# An antibody Fv against the TrpR-like protein YerC/YecD

The target, TrpR YerC/YecD from an Acidimicrobiia bacterium, possibly one domain of it: MTYQANDDWIESDTEALLESLVLLETSEEAAHFLRDLCTRRELTEMSKRWAVARLLDEGRSYRSISEETGASTATVTRIAQWLNHGTGGYRMMLDRAGGRPKT

The starting heavy and light variable domains: VH: EVQLLESGGGLVQPGGSLRLSCAASGFSKFSYSLMWVRQAPGKGLEWVSSINMLTGTTFYADTVKGRFTISRDNSKNTLYLQMNSLRAEDTAVYYCARVQFSDDEGKSYWGQGTLVTVSS VL: QSALTQPASVSGSPGQSITISCTGTSSDIGLGDLVSWYQQHPGKAPKLMIYDVSKRASGVSNRFSGSKSGNTASLTISGLQAEDEADYYCSSVSSSSSFVFGTGTKVTVL

The two are predicted to dock like this:
């Protein structure tokens, strides 16, 4: 994958991390790697964002998602913006996790 | 370095069709959604439609649903707006813009607009 | 989908501060913090001034500031200058993921 000049957030260390993530083969391997890499707080926050994205995909209201996950409605709104208008990463992973393959 | 350039505007009769294009340059493959925003003469801005350039997911304003179709051709880095069943109230300058995100450090990407006039 | 409500016009003298209101509902302004403000001079494309309620866009003077309370967002221009004379639009993203713009405010520098 060739990055253009305006992909300034992908530096060599970031690229190395991304390449490592695609080497993971099981959820057990991911648990070991992420536990070493991240603090418990970081993992909790990432898990919350992913839960919000999944609930948005189910069509739940922003308020009900906020109540269930503890995320603020501002946080839910931001994740909805990324889900609907972002780089497509949430949509791609939601489709794969739901058994709906996409190209 | 990122540029958006609209084309395809013109004069069309009510009930007619027109296709707008927005050429993007400096576009990264991690590009966000693009949108069309219109402005009738002497009036305010009105969002028309948006598309996620990676997934193809689309959204439409209620005023254009069923009549307008947003699409993209990533091999040409081009966004399209197919406008059918045009009405006088569709007369506007049509802008192509990138949807604003927090991590863009406040950068904004808008074209200069293309005029569509719907008149007998 | 209703436009966000702005005053039709606001005026001030050079050096003064003015404030433009932008009122919507909980579904477009109250729930989130994705409020933006645009400046538009005649014949030009809109220019982003403020995003995320209160963050200044790249290259925008610190004379521009934004805030929000409840369902109302505000843009404040301090040290008003002749070049600030333009139309100003707020915008937000509704809970249905539609975008919405305000009705627009003409700022006149006296």
């Amino acid at each position: 994958m060739t990055y253009q000049a305006n992909d300034d957030w992908i530096e060599s260390d970031t690229e190395a991390l991304l390449e490592s993530l695609v080497l993971l083969e099981t959820s057990e391997e991911a648990a070991h790697f992420l536990r070493d890499l991240c603090t418990r707080r970081e993992l909790t926050e990432m898990s919350k964002r992913w839960a919000v994205a999944r609930l948005l995909d189910e069509g739940r209201s922003y308020r009900s998602i906020s109540e269930e996950t503890g995320a603020s409605t501002a946080t839910v709104t931001r994740i909805a913006q990324w889900l609907n208008h972002g780089t497509g990463g949430y949509r791609m992973m939601l489709d794969r996790a739901g058994g709906r393959p996409k190209t | 370095e990122v540029q958006l350039l609209e084309s395809g505007g013109g004069l069309v009769q009510p009930g007619g069709s027109l296709r707008l294009s927005c050429a993007a340059s400096g576009f990264s493959k991690f590009s966000y959604s693009l949108m069309w925003v219109r402005q009738a003469p002497g009036k305010g801005l009105e969002w028309v439609s948006s598309i996620n350039m990676l997934t193809g997911t689309t959204f439409y304003a209620d005023t254009v649903k069923g009549r307008f179709t947003i699409s993209r051709d990533n091999s040409k880095n081009t966004l399209y707006l197919q406008m059918n069943s045009l009405r006088a109230e569709d007369t506007a300058v049509y802008y192509c813009a990138r949807v604003q995100f927090s991590d863009d450090e406040g950068k904004s990407y808008w074209g200069q607009g293309t005029l569509v006039t719907v008149s007998s | 989908q209703s436009a966000l409500t702005q005053p039709a016009s606001v005026s001030g003298s050079p050096g003064q501060s003015i404030t433009i209101s932008c009122t919507g509902t909980s579904s477009d302004i109250g729930l989130g913090d994705l409020v933006s403000w645009y400046q538009q001079h005649p014949g030009k494309a809109p220019k982003l001034m403020i995003y995320d309620v209160s963050k200044r866009a790249s290259g925008v003077s610190n004379r521009f500031s934004g805030s929000k309370s409840g369902n109302t967002a505000s843009l404040t221009i301090s040290g008003l200058q002749a070049e600030d004379e333009a139309d100003y639009y707020c915008s937000s993203v509704s809970s249905s993921s539609s975008f919405v713009f305000g009705t627009g405010t003409k700022v006149t520098v006296l």

Residues are numbered sequentially along each chain, not by an antibody convention. All structures and outcomes here are computed predictions, untested by experiment.

The site runs along helical target residues from Thr73 to His85 and into the loop at Gly86 to Gly88, flanked by Tyr62, Arg91 and the N-terminal region. At the start, the heavy chain covers Trp82, the loop and the N-terminus, while the light chain covers Tyr62 and Thr73 to Gln81. They meet around His85. Each variant is compared with the template, the best design up to that point.

## 1. Heavy Asp103 to Glu

Swapping heavy Asp103 for Glu is predicted to be harmless, with no clear gain. In CDR-H3, Asp makes no lasting contact, whereas the longer Glu reaches target Trp82, lying against it and forming a hydrogen bond. The added contact is not enough to change the template.

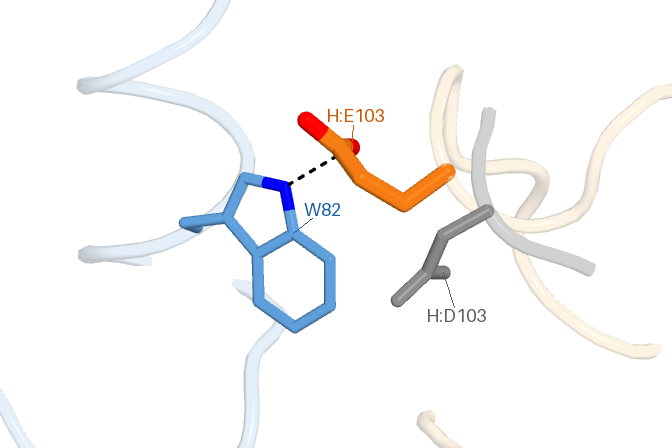
Heavy Asp103 to Glu beside target Trp82, with the old side chain gray, the new one orange and target residues blue. These views use one predicted model apiece and draw its polar contacts as dashes; the text follows the consensus of the predictions, so the two can differ.

## 2. Light Ser95 to Gln

With light Ser95 changed to Gln, the modelled interaction is about as strong as before. Both residues rest against target Tyr62 from CDR-L3 and hydrogen-bond to it through their backbone, which probably makes the side chain secondary. Ser stays.

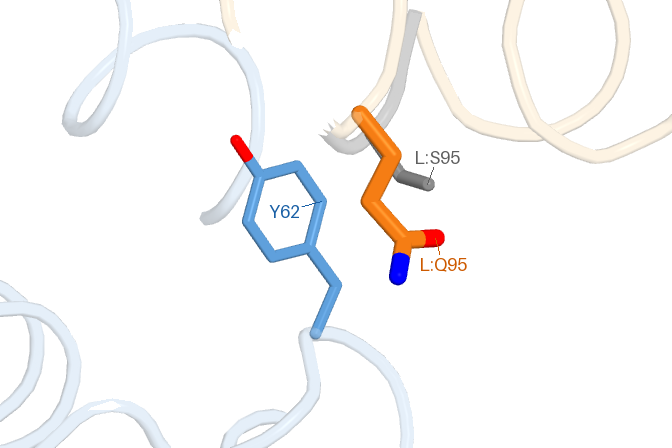
Light Ser95 to Gln, shown with target Tyr62.

## 3. Light Leu31 to Gln

Light Leu31 to Gln leaves predicted binding essentially unchanged. This CDR-L1 residue keeps its backbone hydrogen bond to target Thr73, but shifts its packing from Thr73 to Tyr62 and loses the backbone bond with Ala74. Light Ser95 also loses its bond to Tyr62, while heavy Phe30 gains contact with target Thr87. The changes may offset each other, and Leu stays.

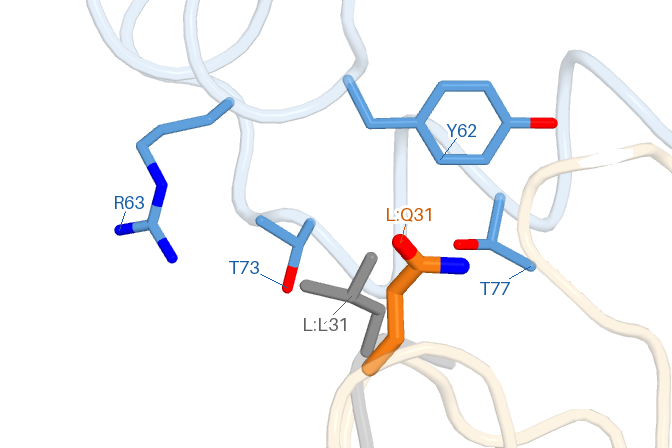
Light Leu31 to Gln among target Tyr62, Arg63, Thr73 and Thr77.

## 4. Heavy Gln100 to Phe

The variant with heavy Gln100 changed to Phe is predicted to bind more tightly. Both side chains only graze target Gln81 from CDR-H3, and the gain elsewhere is modest, with heavy Ser28 settling against target Asp7. The contacts do not explain the improvement well. Phe100 enters the template.

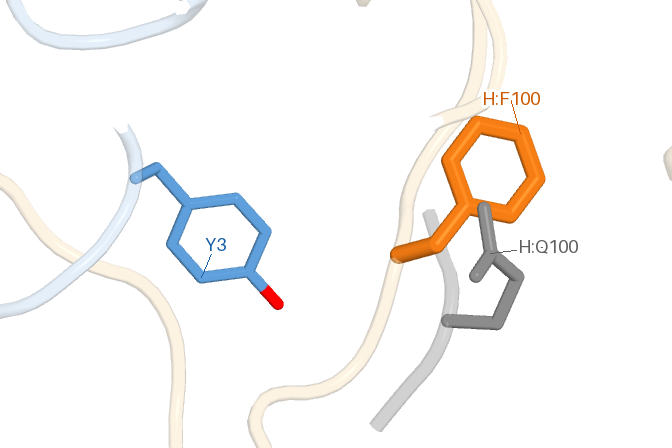
Heavy Gln100 to Phe, shown with target Tyr3.

## 5. Light Asp52 to Trp

Swapping light Asp52 for Trp makes the modelled interaction stronger. In CDR-L2, a salt bridge to target Arg78 gives way to packing against it, which may work because a broad indole ring suits arginine's flat, charged end.

CDR-H3 also rearranges. Heavy Phe100 now lies against target Gln81 and Trp82, while heavy Phe101 lets go of Gln81, His85 and Gly86. Heavy Lys29 also meets target Tyr3, so the benefit may not all be local. Trp52 is carried forward.

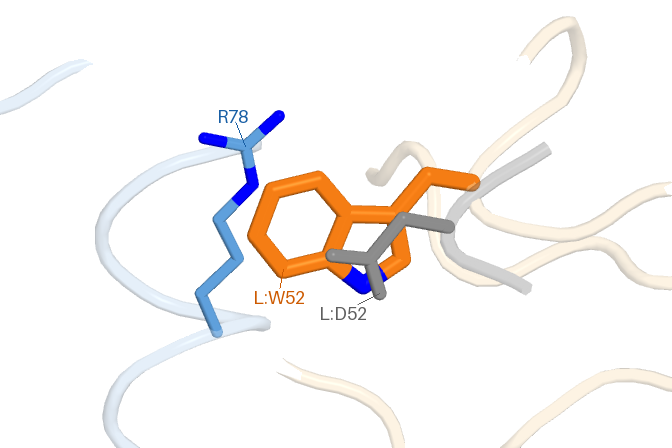
Light Asp52 to Trp beside target Arg78.

## 6. Heavy Thr57 to Arg

Heavy Thr57 to Arg is predicted to be harmful. Thr, in CDR-H2, only brushes target Arg91. Arg gains a hydrogen bond to target Asn84 but brings its positive charge close to Arg91, and in this pose the repulsion probably outweighs the bond. The template keeps Thr.

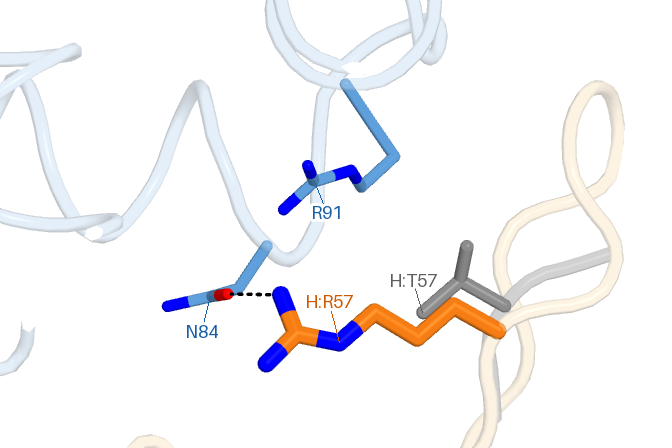
Heavy Thr57 to Arg with target Asn84 and Arg91.

## 7. Light Ser95 to Asn

Changing light Ser95 to Asn has little effect on predicted binding. Asn lies against target Tyr62 just as Ser does. Together with Gln, this suggests that the position accepts polar side chains of several lengths. Ser is retained.

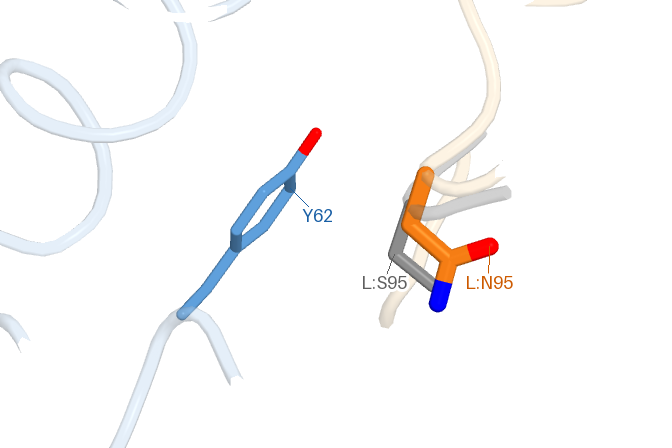
Light Ser95 to Asn next to target Tyr62.

## 8. Heavy Ser33 to Asn

With heavy Ser33 swapped for Asn, the Fv is predicted to bind much more weakly. Ser, in CDR-H1, nestles against target His85 and hydrogen-bonds with the backbone of His85 and Gly86. With Asn, the Fv cannot be placed reliably on the target. So close an approach probably leaves no room for an amide, and Ser stays.

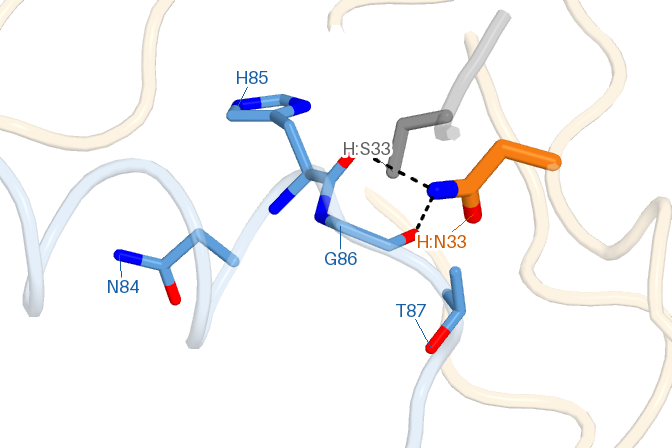
Heavy Ser33 to Asn with target Asn84, His85, Gly86 and Thr87.

## 9. Heavy Lys29 to Phe, Phe30 to Ser and Phe100 to Leu

Combining heavy Lys29 to Phe, Phe30 to Ser and Phe100 to Leu makes the modelled interaction far weaker. In the template, heavy Lys29 touches target Tyr3, heavy Phe30 sits against target Tyr3, Trp9 and Ile10, and heavy Phe100 covers target Gln81, Trp82, His85 and Gly86. The variant has no dependable binding geometry. Losing aromatic packing in both patches is a plausible cause, but this variant cannot separate the swaps. None is kept.

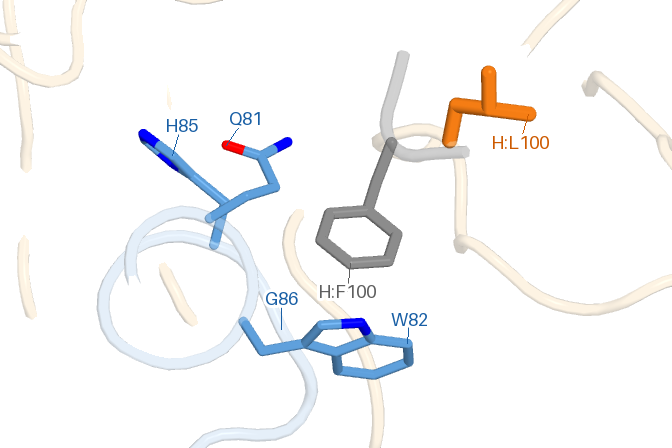
Heavy Phe100 to Leu with target Gln81, Trp82, His85 and Gly86.

## 10. Heavy Leu54 to Pro, Thr57 to Arg and Lys107 to Ile

Together, heavy Leu54 to Pro, Thr57 to Arg and Lys107 to Ile are predicted to be helpful. In CDR-H2, Leu54 lies against target Gly88 and Met92, whereas Pro meets Thr87. Heavy Arg57 again bonds to target Asn84, now without crowding Arg91. Neither Lys nor Ile at heavy 107, in CDR-H3, holds a contact.

The pose shifts. Heavy Ser33 trades some bonds to the target backbone for one to the His85 side chain, and heavy Asn52 gains a bond to the His85 backbone. Heavy Phe30 reaches target Thr87, while heavy Lys29 leaves Tyr3. The shift may be what accommodates Arg57, but no single swap can be credited. All three join the template.

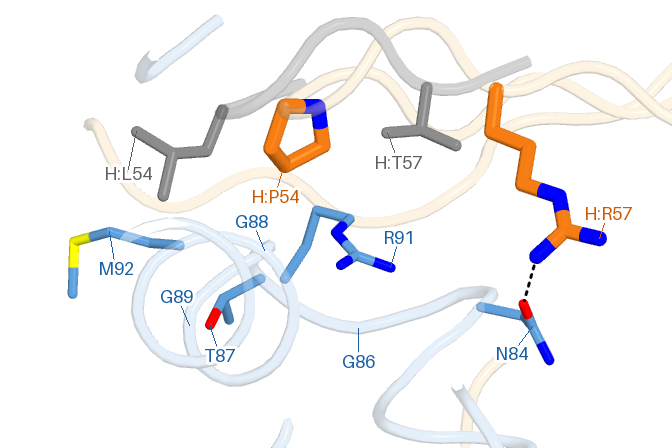
Heavy Leu54 to Pro and Thr57 to Arg near target Asn84, Thr87, Gly88, Arg91 and Met92.

## 11. Heavy Asn52 to Gln

Lengthening heavy Asn52 to Gln gives a variant predicted to bind more weakly. From CDR-H2, Asn touches target His85 and bonds to the backbone of His85 and Gly86. Gln keeps the Gly86 bond but leaves His85 for the Leu83 backbone, and heavy Arg57 ends up near target Arg91 again. The extra methylene seems to upset the fit, so Asn stays.

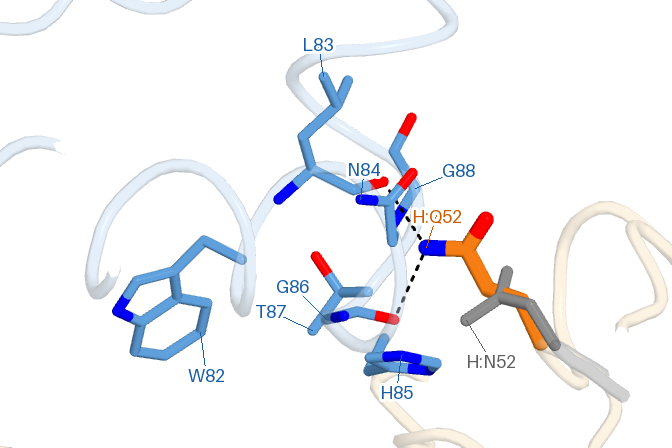
Heavy Asn52 to Gln along target Trp82 to Gly88.

## 12. Heavy Phe100 to Leu

On its own, heavy Phe100 to Leu is predicted to be very harmful. Phe spans target Gln81, Trp82, His85 and Gly86, while Leu holds no contact. Heavy Val99 and Phe101 partly fill in, but heavy Tyr32 loses target Trp82, and light Leu31 loses its packing with Thr73 and its bond with Ala74.

A flat ring appears to suit this surface better than either Leu or the original Gln. The swap may also account for much of the loss in variant 9. Phe stays.

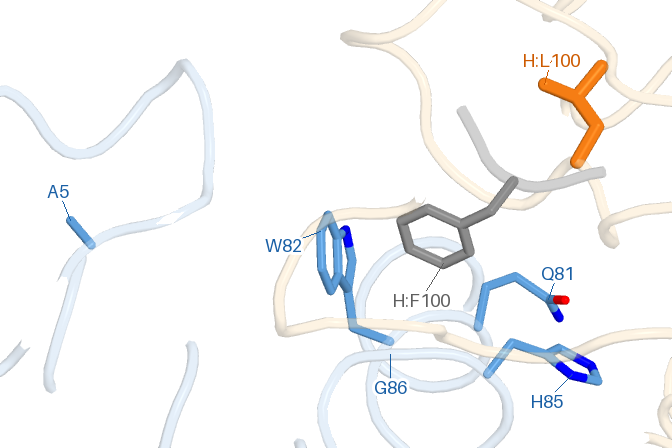
Heavy Phe100 to Leu with target Ala5, Gln81, Trp82, His85 and Gly86.

## 13. Heavy Tyr32 to Trp

When heavy Tyr32 becomes Trp, the modelled interaction gets weaker. Both rings lie against target Trp82, Gly86 and Thr87 from CDR-H1, and the variant even adds contact between heavy Ser102 and Trp82. The contacts offer no clear reason for the loss. Tyr is retained.

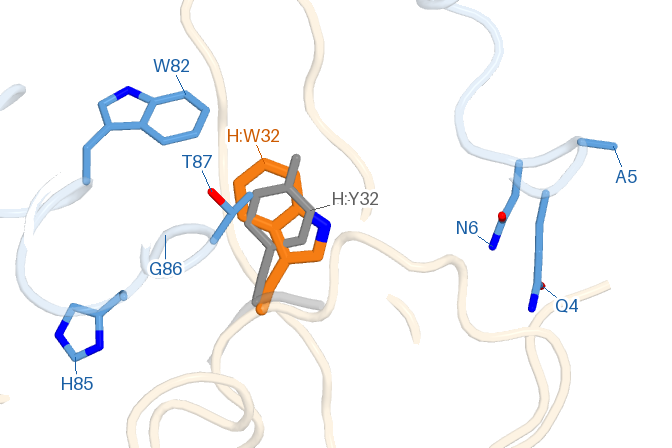
Heavy Tyr32 to Trp near target Gln4 to Asn6, Trp82 and His85 to Thr87.

## 14. Light Phe99 to Tyr

Light Phe99 to Tyr is predicted to be neutral. Either ring sits against target His85 from CDR-L3, and the added hydroxyl finds no hydrogen-bond partner on the target. The shared ring probably does the work, and the template keeps Phe.

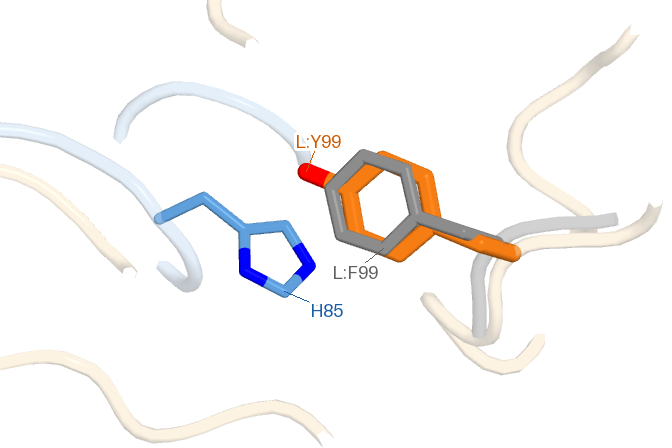
Light Phe99 to Tyr beside target His85.

## 15. Heavy Ser28 to Tyr, heavy Pro54 to Phe and light Trp52 to Ser

The variant carrying heavy Ser28 to Tyr, heavy Pro54 to Phe and light Trp52 to Ser is predicted to bind far more weakly. In CDR-H1, heavy Tyr28 gives up Ser's hydrogen bond and packing with target Asp7 and merely skims Asp8. Light Ser52 hardly reaches target Arg78, which Trp covers. Heavy Phe54 keeps target Thr87 and adds Gly88.

Heavy Ser33 and Asn52 also lose the bonds to target His85 that they gained in variant 10, although Ser33 regains a bond to its backbone. Any of the swaps could contribute, and none is adopted.

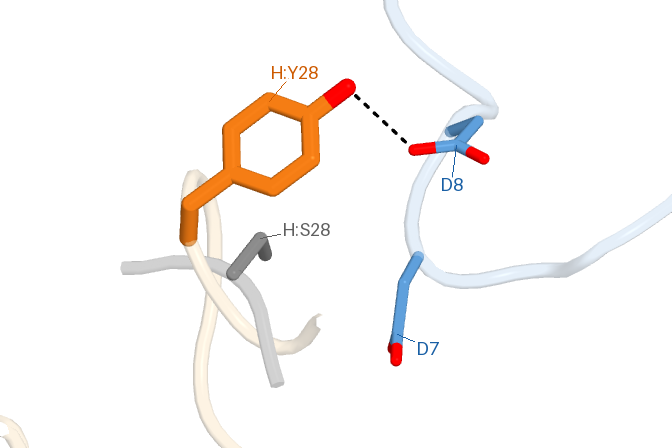
Heavy Ser28 to Tyr with target Asp7 and Asp8.

## 16. Heavy Tyr32 to Leu

Swapping heavy Tyr32 for Leu weakens the modelled interaction. Leu still meets target Trp82, Gly86 and Thr87, so again the contacts do not reveal why. Since both a larger ring and a smaller aliphatic group fall short, Tyr's particular shape or its hydroxyl may matter. Tyr stays.

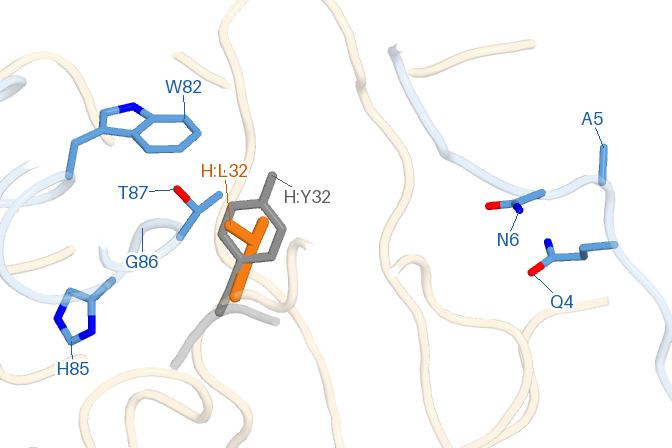
Heavy Tyr32 to Leu near target Gln4 to Asn6, Trp82 and His85 to Thr87.

## The resulting design and the target's preferences

The best design overall is variant 10: VH: EVQLLESGGGLVQPGGSLRLSCAASGFSKFSYSLMWVRQAPGKGLEWVSSINMPTGRTFYADTVKGRFTISRDNSKNTLYLQMNSLRAEDTAVYYCARVFFSDDEGISYWGQGTLVTVSS VL: QSALTQPASVSGSPGQSITISCTGTSSDIGLGDLVSWYQQHPGKAPKLMIYWVSKRASGVSNRFSGSKSGNTASLTISGLQAEDEADYYCSSVSSSSSFVFGTGTKVTVL

It differs from the start by heavy Pro54, Arg57, Phe100 and Ile107, and light Trp52. It is predicted to bind much more tightly than the starting Fv, with moderate confidence in the modelled interface.

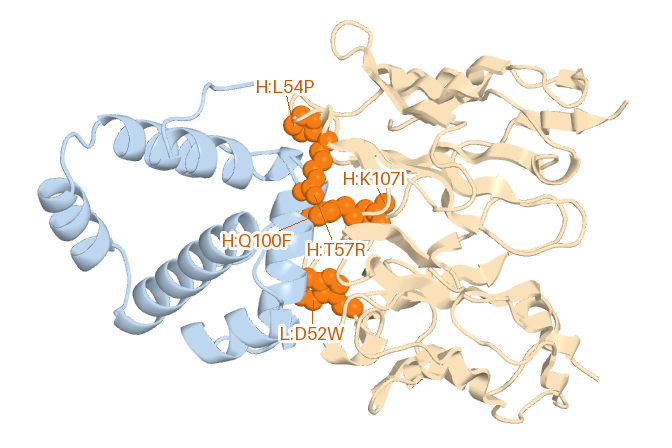
The final complex, with the target pale blue, the binder pale orange and side chains that differ from the start as orange spheres.

The predictions favor a binder centered on target Trp82, His85 and Gly86. Aromatic rings cover this patch, with Phe at heavy 100, Tyr at heavy 32 and either Phe or Tyr at light 99. Short polar side chains, heavy Ser33 and Asn52, supply the close hydrogen bonds.

At target Arg78, the predictions prefer Trp to Asp at light 52, and light Asp33 provides a salt bridge in the final design. Heavy Ser28 and Phe30 hold the target's N-terminal region, though they were changed only in combinations. Heavy Arg57 is favored only alongside Pro54 and Ile107, where it reaches target Asn84 while staying clear of Arg91. Light 31, light 95 and heavy 103 tolerate the polar swaps tried but gain nothing from them.

The predictions argue against lengthening heavy Ser33 or Asn52, putting Leu at heavy 100, replacing heavy Tyr32 with Trp or Leu, and bringing positive charge close to target Arg91.